What a SPOR Domain Asks of an Antibody

The target was a SPOR domain-containing protein from Bradyrhizobium, and its sequence was MKTAFTAWGQYPAATQAAPGAPDGNDSTGSYVVQVSSQRSEADAQASYKVLQDKFPGVLGAWAPIITRADAGTNGVFYRAAVGPFKTADEASQFCGTLKAAGGQCVVQRN
The binder was an antibody Fv, numbered sequentially along each chain, and it started as VH: QVQLVQSGAEVKKPGSSVKVSCEASGVKFSTQRFSWVRQAPGQGLEWMGGIIILFNKTNYAQKFQGRVTITADGLTSTVYMELSRLRSEDTAVYFCARDEVERGGTSLYIDIWGQGTMVTVSA VL: DIQMTQSPSSLSASVGDRVTITCRASQSVNDRLNWYQQKPGKAPSLLIFSASKRQSGVPSRFSGSGSGTDFTLTISSLQPEDFATYYCQQSRYPLYTFGQGTKVEIK

Backbone model:
Amino acid sequence: MKTAFTAWGQYPAATQAAPGAPDGNDSTGSYVVQVSSQRSEADAQASYKVLQDKFPGVLGAWAPIITRADAGTNGVFYRAAVGPFKTADEASQFCGTLKAAGGQCVVQRN
Amino acid sequence: QVQLVQSGAEVKKPGSSVKVSCEASGVKFSTQRFSWVRQAPGQGLEWMGGIIILFNKTNYAQKFQGRVTITADGLTSTVYMELSRLRSEDTAVYFCARDEVERGGTSLYIDIWGQGTMVTVSA
Amino acid sequence: DIQMTQSPSSLSASVGDRVTITCRASQSVNDRLNWYQQKPGKAPSLLIFSASKRQSGVPSRFSGSGSGTDFTLTISSLQPEDFATYYCQQSRYPLYTFGQGTKVEIK
């Protein structure tokens, strides 16, 4: 189970769990960084906008990737993420810059 | 301190491409973000696009999407802007510029500008 | 894209005058509004960021105000060196946009 790390991301991260990172250079952009998990698409978009305004140097240039996830007994969630990133290392570096600014995030395979 | 030095003026024919360089000094290049802004003669400033070096993340104004490419070379601390399928209305001065994030705030601004590169497109 | 409209497009004023330039955004940009000065033949330089914050080295006669969609740059006592074109620029969205400029001429 993956957990959301933002003020609005208190629900479990729901994703198709990725296997371990592929070697370096995945040409399709295989990774995202989840920054919020909410109960509706509108809330996920709104939470991302607030995070962009809070962390403009980190998030300002990225449009959100909003996906619907069914977490079974935990219900349906909508995730806001950043990406795609070609490698797990690049995604981890991005999440690290957000955490250094005071944010929270989870690297996920897309 | 921080300096942005651009390549020299260019004269181009319609339909060709131009690639303008911008060498940054006095700063750790990998942590920087840059913008390209142009100004046609007697006209205002027009933002074309930008790049965040650390993630090779580019954003382009819709007007230039598909014609502009911004790239960087970390070994030479140089940002490039390439504009393709040139037209006479692309005649302008092209500036590279450094974007900064306000300390403790939520705002971005451009604080350092290159000297500009004149590109003339004529038959 | 967010459109930024400046008013007036040009003005003439005497040394010592108070000059006011306005900038209107097509939608709210909160306080993410910057002002630049450009002298003929030169690159622009930053005057004001975050609507009202003066860049280091900018004389106190320059001030900015406003939020949301309506912004003002004021020069409280115009000096001969203030002959220039002034641009507003929104920075709330990563796709920045500039106003069309206001040319200030000294009589």
Every structure here was computed, and every change in binding is a structure prediction model's judgment of its own interface for that variant, not a laboratory measurement.

1. The first design carried three heavy-chain mutations: F to Q at position 55, N to W at position 59, and T to V at position 106. Its predicted grip on the target was much looser than before, so the starting design stayed the incumbent. In the second heavy-chain loop, F55 had packed against target W62, F85, Q93 and F94, while the N59 side chain hydrogen-bonded to the backbone of target A61. T106, in the third loop, only grazed target P56. The model could not place the variant with confidence. Swapping an aromatic ring for a polar amide in a greasy patch probably hurt, but the three changes came together.

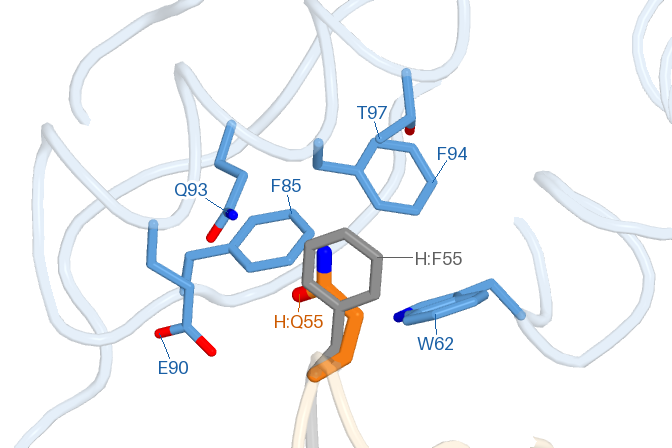
Heavy-chain F to Q at position 55, old side chain gray and new one orange, with target residues W62, F85, Q93 and F94 in blue; the variant is laid onto the earlier design's pose. Dashes in these pictures mark polar contacts in a single prediction; only those that persist from model to model count as bonds in the text.

2. The next design put W at position 55 in place of F, L at 57 in place of K, and Y at 59 in place of N, all in the heavy chain. According to the prediction, this made the binder far worse at holding the target, and the incumbent stood. K57 had lain against target W62, beside the F55 contacts, and N59 had held the A61 backbone. Again no trustworthy pose came back. Tryptophan is aromatic too, but it is bulkier than phenylalanine, so crowding is one possible reason; the lost lysine and asparagine are others.

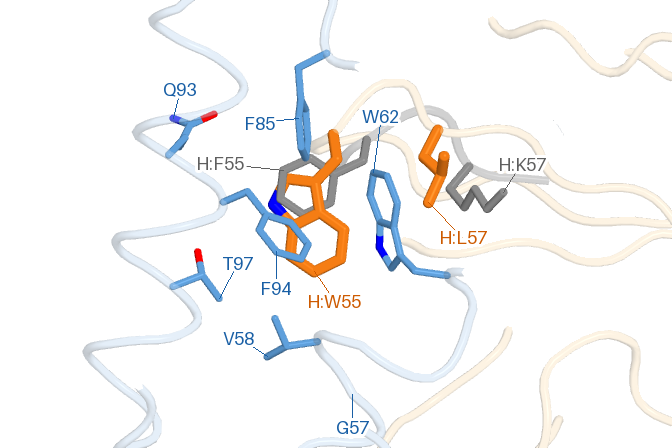
Heavy-chain F to W at position 55 and K to L at position 57, near target residues W62, F85, Q93 and F94.

3. Then came S to K at position 30, E to K at position 100, and G to Y at position 104, all in the heavy chain. The prediction called this a better binder, and it became the incumbent. Neither lysine made a steady target contact, and nor had the serine or glutamate before them. Y104, in the third loop, packed against target A101, where glycine had offered nothing. Nearby, L108 now packed on target P56. The tyrosine's added surface is a plausible source of the gain, though the lysines cannot be ruled out.

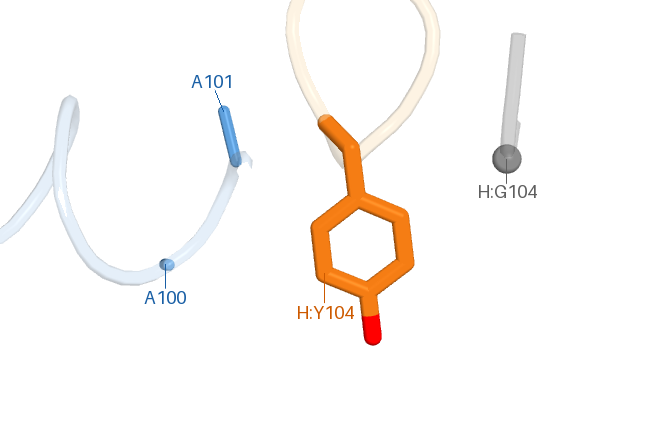
Heavy-chain G to Y at position 104, near target residues A100 and A101, with the old binder laid onto the new pose.

4. Here a single mutation stood alone: F to L at heavy-chain position 55. Here is what it did to this binder: it lowered the predicted affinity by a large margin, and the incumbent was kept. In the incumbent, F55 packed on target W62, F85, E90, Q93 and F94. With leucine, the model lost confidence in the whole arrangement. Leucine is greasy but not aromatic, so the flat ring itself seems to matter here, beyond simple oiliness.

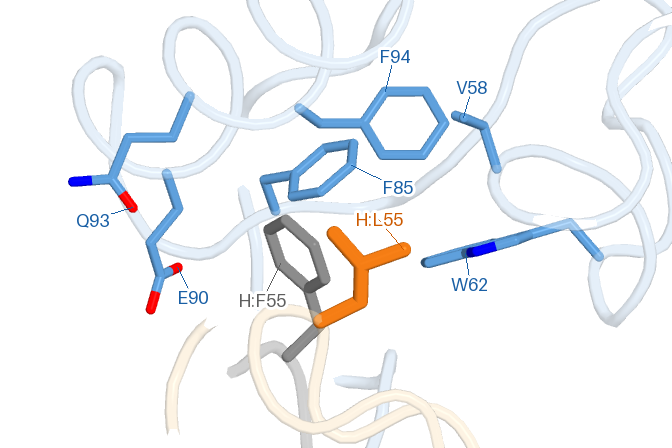
Heavy-chain F to L at position 55, near target residues W62, F85, E90, Q93 and F94.

5. The next design paired two heavy-chain mutations, K to L at position 57 and Y to H at position 104. On predicted affinity, it was a steep decline from the incumbent, which remained in place. K57 had packed on target A61 and W62. L57 reached W62, V82, G83, F85 and F94 instead, and the binder shifted. F55 left W62 for target T97, H104 lost A101, and L108 lost P56. Leucine perhaps took over greasy surface that the phenylalanine had been using, but the histidine change may share the blame.

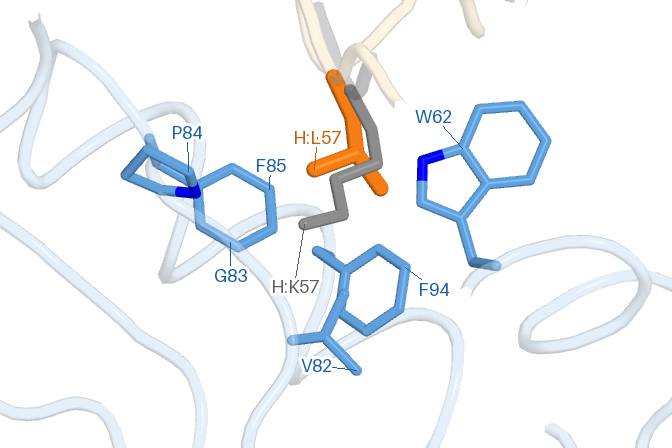
Heavy-chain K to L at position 57, near target residues W62, V82, G83, F85 and F94, with the old binder laid onto the new pose.

6. This design had one mutation, N to W at heavy-chain position 59. The variant's predicted grip on the target was looser than before, and the incumbent held. N59 had done two things at target A61: it packed on the residue, and its side chain hydrogen-bonded to the backbone. W59 kept the packing but not the hydrogen bond, and the pose moved. A large ring apparently could not make up for the small polar amide.

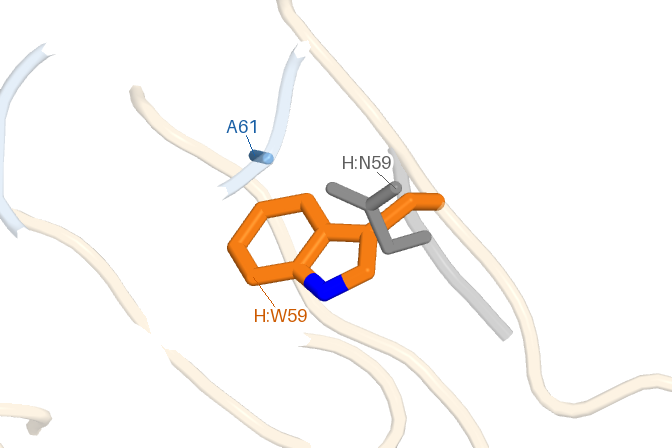
Heavy-chain N to W at position 59, near target residue A61.

7. Three mutations came next: L to I at heavy-chain position 54, Y to M at heavy-chain position 104, and R to K at light-chain position 32. According to the prediction, they made the binder worse at holding the target, so the incumbent carried on. I54 still packed on target Q93, and M104 still packed on A101. R32, in the first light-chain loop, had hydrogen-bonded to the backbone of target D53; K32 only brushed D53 and P56. Heavy-chain K57 also lost its contact with A61. These contacts do not show which mutation was costly.

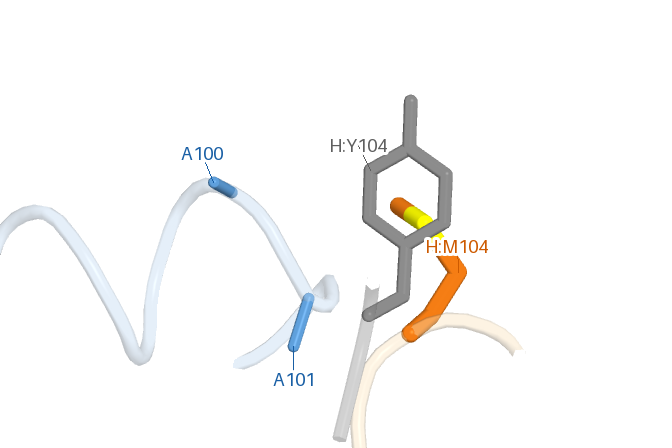
Heavy-chain Y to M at position 104, near target residues A100 and A101.

8. Next were Y to S at heavy-chain position 104 and D to S at light-chain position 31. This was predicted to be a worse binder, and the incumbent stayed. The light-chain residue had no steady target contact before or after. At 104, the packing on target A101 disappeared. Serine is small and polar, so it probably could not cover the alanine as tyrosine had, although the light-chain change was never separated out.

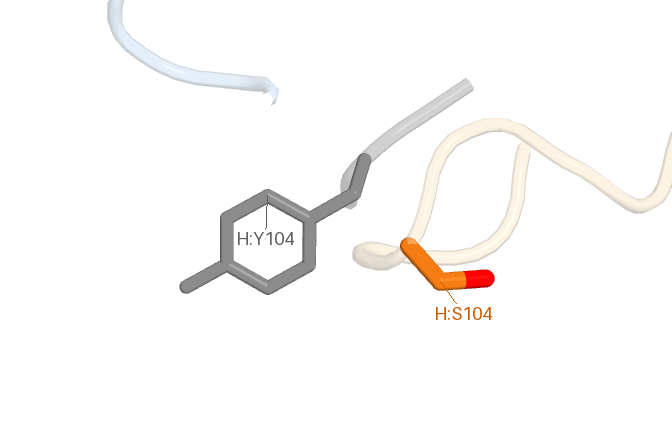
Heavy-chain Y to S at position 104, with the old binder laid onto the new pose and no target residue close enough to be drawn.

9. The following design changed L to M at heavy-chain position 54 and R to L at light-chain position 32. Here is what the pair did: it raised the predicted affinity, and the design became the incumbent. M54 touched target E90 and Q93 only lightly, where leucine had packed on Q93. L32 gave up the hydrogen bond to the D53 backbone and packed on target P56 instead. Trading a charged side chain for a greasy one beside proline may have helped, but the methionine could have contributed too.

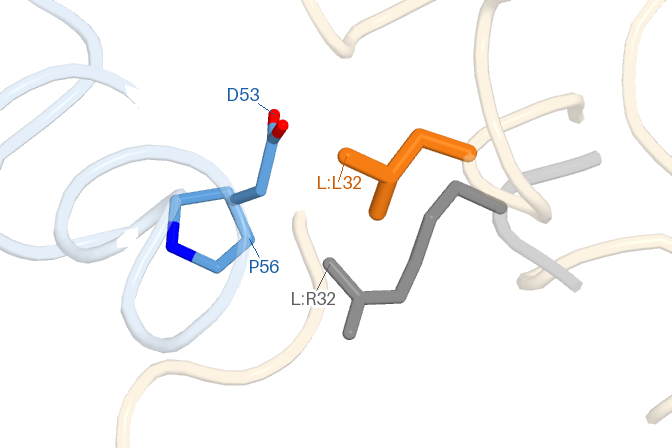
Light-chain R to L at position 32, near target residues D53 and P56.

10. This design combined G to M at heavy-chain position 105, S to D at heavy-chain position 107, and Y to H at light-chain position 93. On predicted affinity, it marked a large decline from the incumbent, which was retained. The backbone at 105 kept its hydrogen bond with the backbone of target G57, and the methionine side chain added packing on G57 and V58. D107 lost a faint touch on P56, and H93 swapped a faint touch on target K49 for one on G60. The pose shifted, but these contacts do not explain so large a drop.

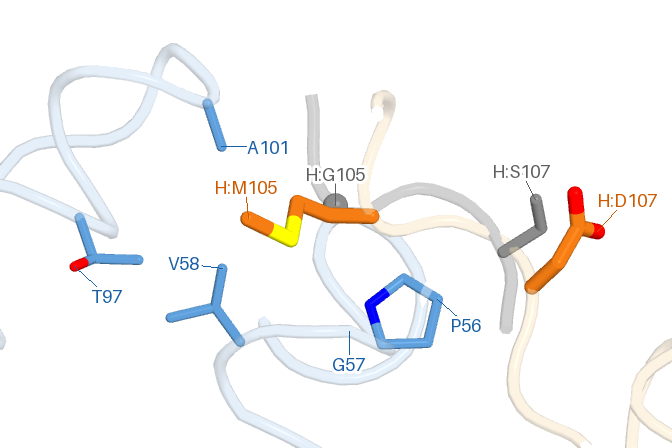
Heavy-chain G to M at position 105 and S to D at position 107, near target residues P56, G57 and V58.

11. Two heavy-chain mutations followed, N to F at position 59 and Y to V at position 104. The variant's predicted grip was much looser than before, and the incumbent survived. F59 packed on target A61, which N59 had by now only been touching. V104, however, lost A101, and two hydrogen bonds to the G57 backbone vanished, one from the R33 side chain and one from the backbone at 105. Valine's smaller surface may explain the lost A101 contact, but the wider damage cannot be assigned to either mutation.

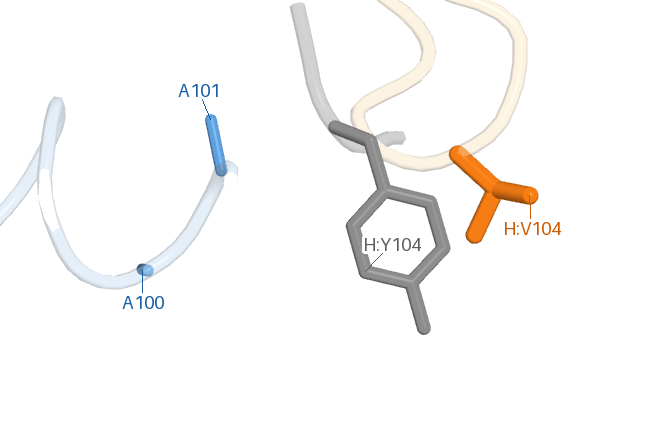
Heavy-chain Y to V at position 104, near target residues A100 and A101.

12. The next design had T to S at heavy-chain position 106, L to V at heavy-chain position 108, and L to V at light-chain position 32. According to the prediction, the binder became far worse at holding the target, and the incumbent stayed put. Both leucines had packed on target P56, and T106 had lightly touched K54 and P56. No reliable pose emerged. All three mutations trimmed the side chain, so thinner cover over the proline is a reasonable guess, with no single culprit.

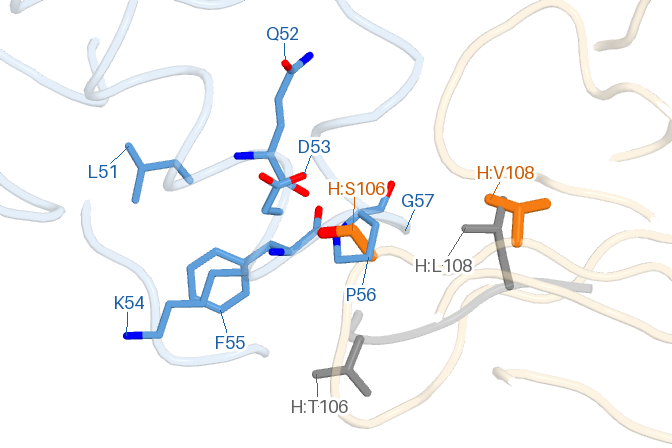
Heavy-chain L to V at position 108 and T to S at position 106, near target residues K54, P56 and G57, with the variant laid onto the earlier design's pose.

13. Here the heavy chain took F to V at position 55, K to Q at position 57, and G to D at position 105. The prediction made it a far worse binder, and the incumbent was unchanged. F55 had packed on target W62, F85 and F94, K57 had packed on W62, and the backbone at 105 had bonded to that of G57. The model found no convincing placement. Valine has no ring to offer those aromatic residues, which may be part of the story, but three contact points changed at once.

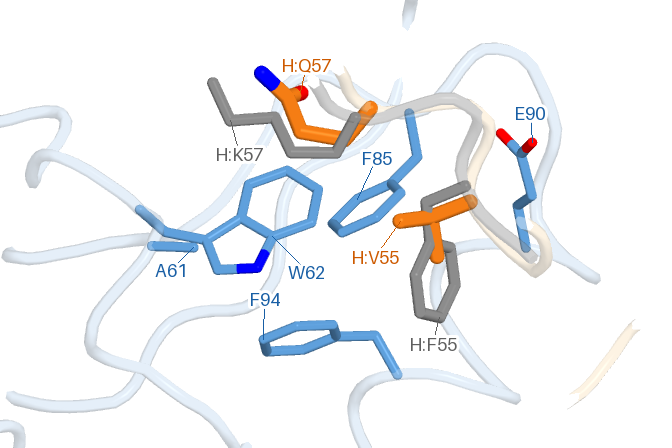
Heavy-chain F to V at position 55 and K to Q at position 57, near target residues W62, F85 and F94, with the variant laid onto the earlier design's pose.

14. This design brought I to P at heavy-chain position 52, Y to L at heavy-chain position 104, and Y to N at light-chain position 93. Here is what that did: it lowered the predicted affinity greatly, and the incumbent remained. I52 had lightly touched target A61 and W62, Y104 had packed on A101, and light-chain Y93 had brushed K49. The pose could not be trusted afterward. Proline restricts the backbone, so it may have disturbed the second loop, though the other two mutations remain suspects.

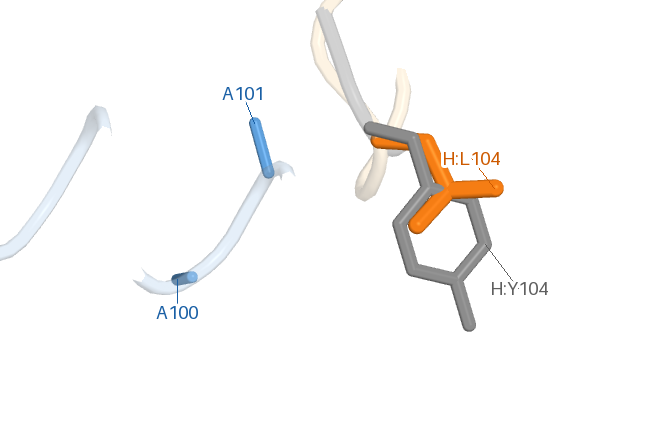
Heavy-chain Y to L at position 104, near target residues A100 and A101.

15. Next came N to S at heavy-chain position 59 and L to W at light-chain position 32. On predicted affinity, this was a large decline from the incumbent, which kept its place. S59 touched target A61 about as lightly as asparagine had. W32 still packed on P56 and added D53. On paper little was lost, so the contacts leave this result unexplained.

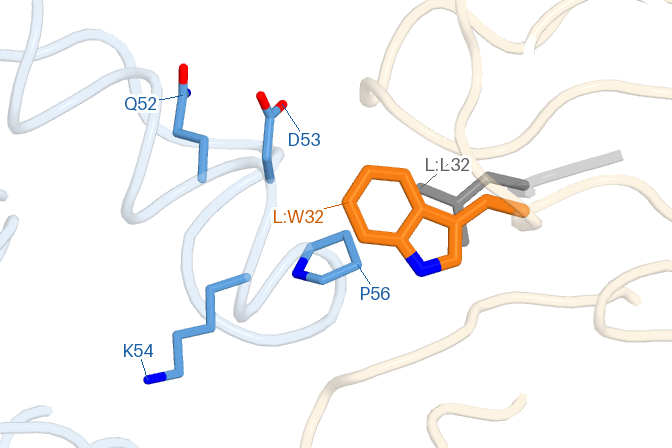
Light-chain L to W at position 32, near target residues D53 and P56.

16. This design changed only F to Y at heavy-chain position 55. The variant's predicted grip on the target was tighter than before, and it became the incumbent. Y55 kept the packing on target W62, F85 and F94, extended it to E90 and Q93, and its side chain hydrogen-bonded to the F94 backbone. The likely reason is simple: tyrosine kept the aromatic ring and added a polar hydroxyl that found a partner.

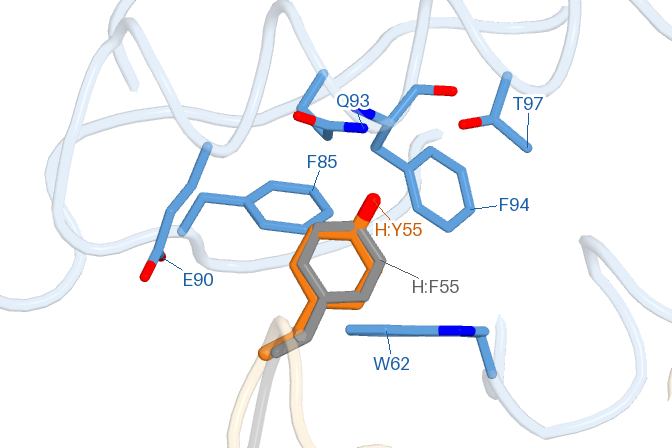
Heavy-chain F to Y at position 55, near target residues W62, F85, E90, Q93 and F94.

That last design was the overall best, predicted to bind far better than the starting antibody, and its sequence was VH: QVQLVQSGAEVKKPGSSVKVSCEASGVKFKTQRFSWVRQAPGQGLEWMGGIIIMYNKTNYAQKFQGRVTITADGLTSTVYMELSRLRSEDTAVYFCARDKVERYGTSLYIDIWGQGTMVTVSA VL: DIQMTQSPSSLSASVGDRVTITCRASQSVNDLLNWYQQKPGKAPSLLIFSASKRQSGVPSRFSGSGSGTDFTLTISSLQPEDFATYYCQQSRYPLYTFGQGTKVEIK

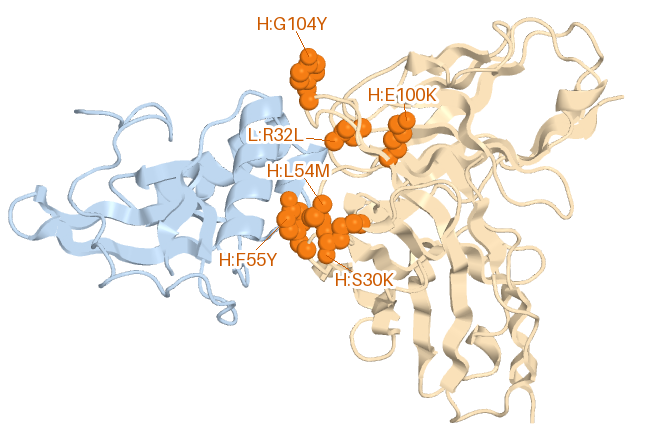
The whole final complex, with the target in pale blue, the binder in pale orange, and the side chains that differ from the start as orange spheres.

So what did this target want? The predictions favored, above all, an aromatic side chain at heavy-chain position 55, set against target W62, F85 and F94. Tyrosine beat phenylalanine in a clean comparison, and leucine alone was a heavy loss. Glutamine, valine and tryptophan also failed there, but always in company.

At heavy-chain 59, they favored keeping asparagine, which can bond to the A61 backbone. Tryptophan alone was worse, and every other replacement sat in a losing combination. Lysine at 57 looked worth keeping against W62, though leucine and glutamine were never tried there alone.

At heavy-chain 104, tyrosine over A101 looked best. Histidine, methionine, serine, valine and leucine all came with losses, each alongside other mutations. Around target P56, the predictions favored leucine at heavy-chain 108 and light-chain 32, with the same caution about mixed mutations. Glycine at heavy-chain 105 also seemed best left alone.

Some contacts were never tested by mutation: the R33 side chain on the G57 backbone, V101 packing on G57, and the light-chain R92 salt bridge with target D53. Keeping them is the cautious choice. What to avoid, then, is losing the ring at 55, putting bulk at 59, or trimming the greasy cover over P56.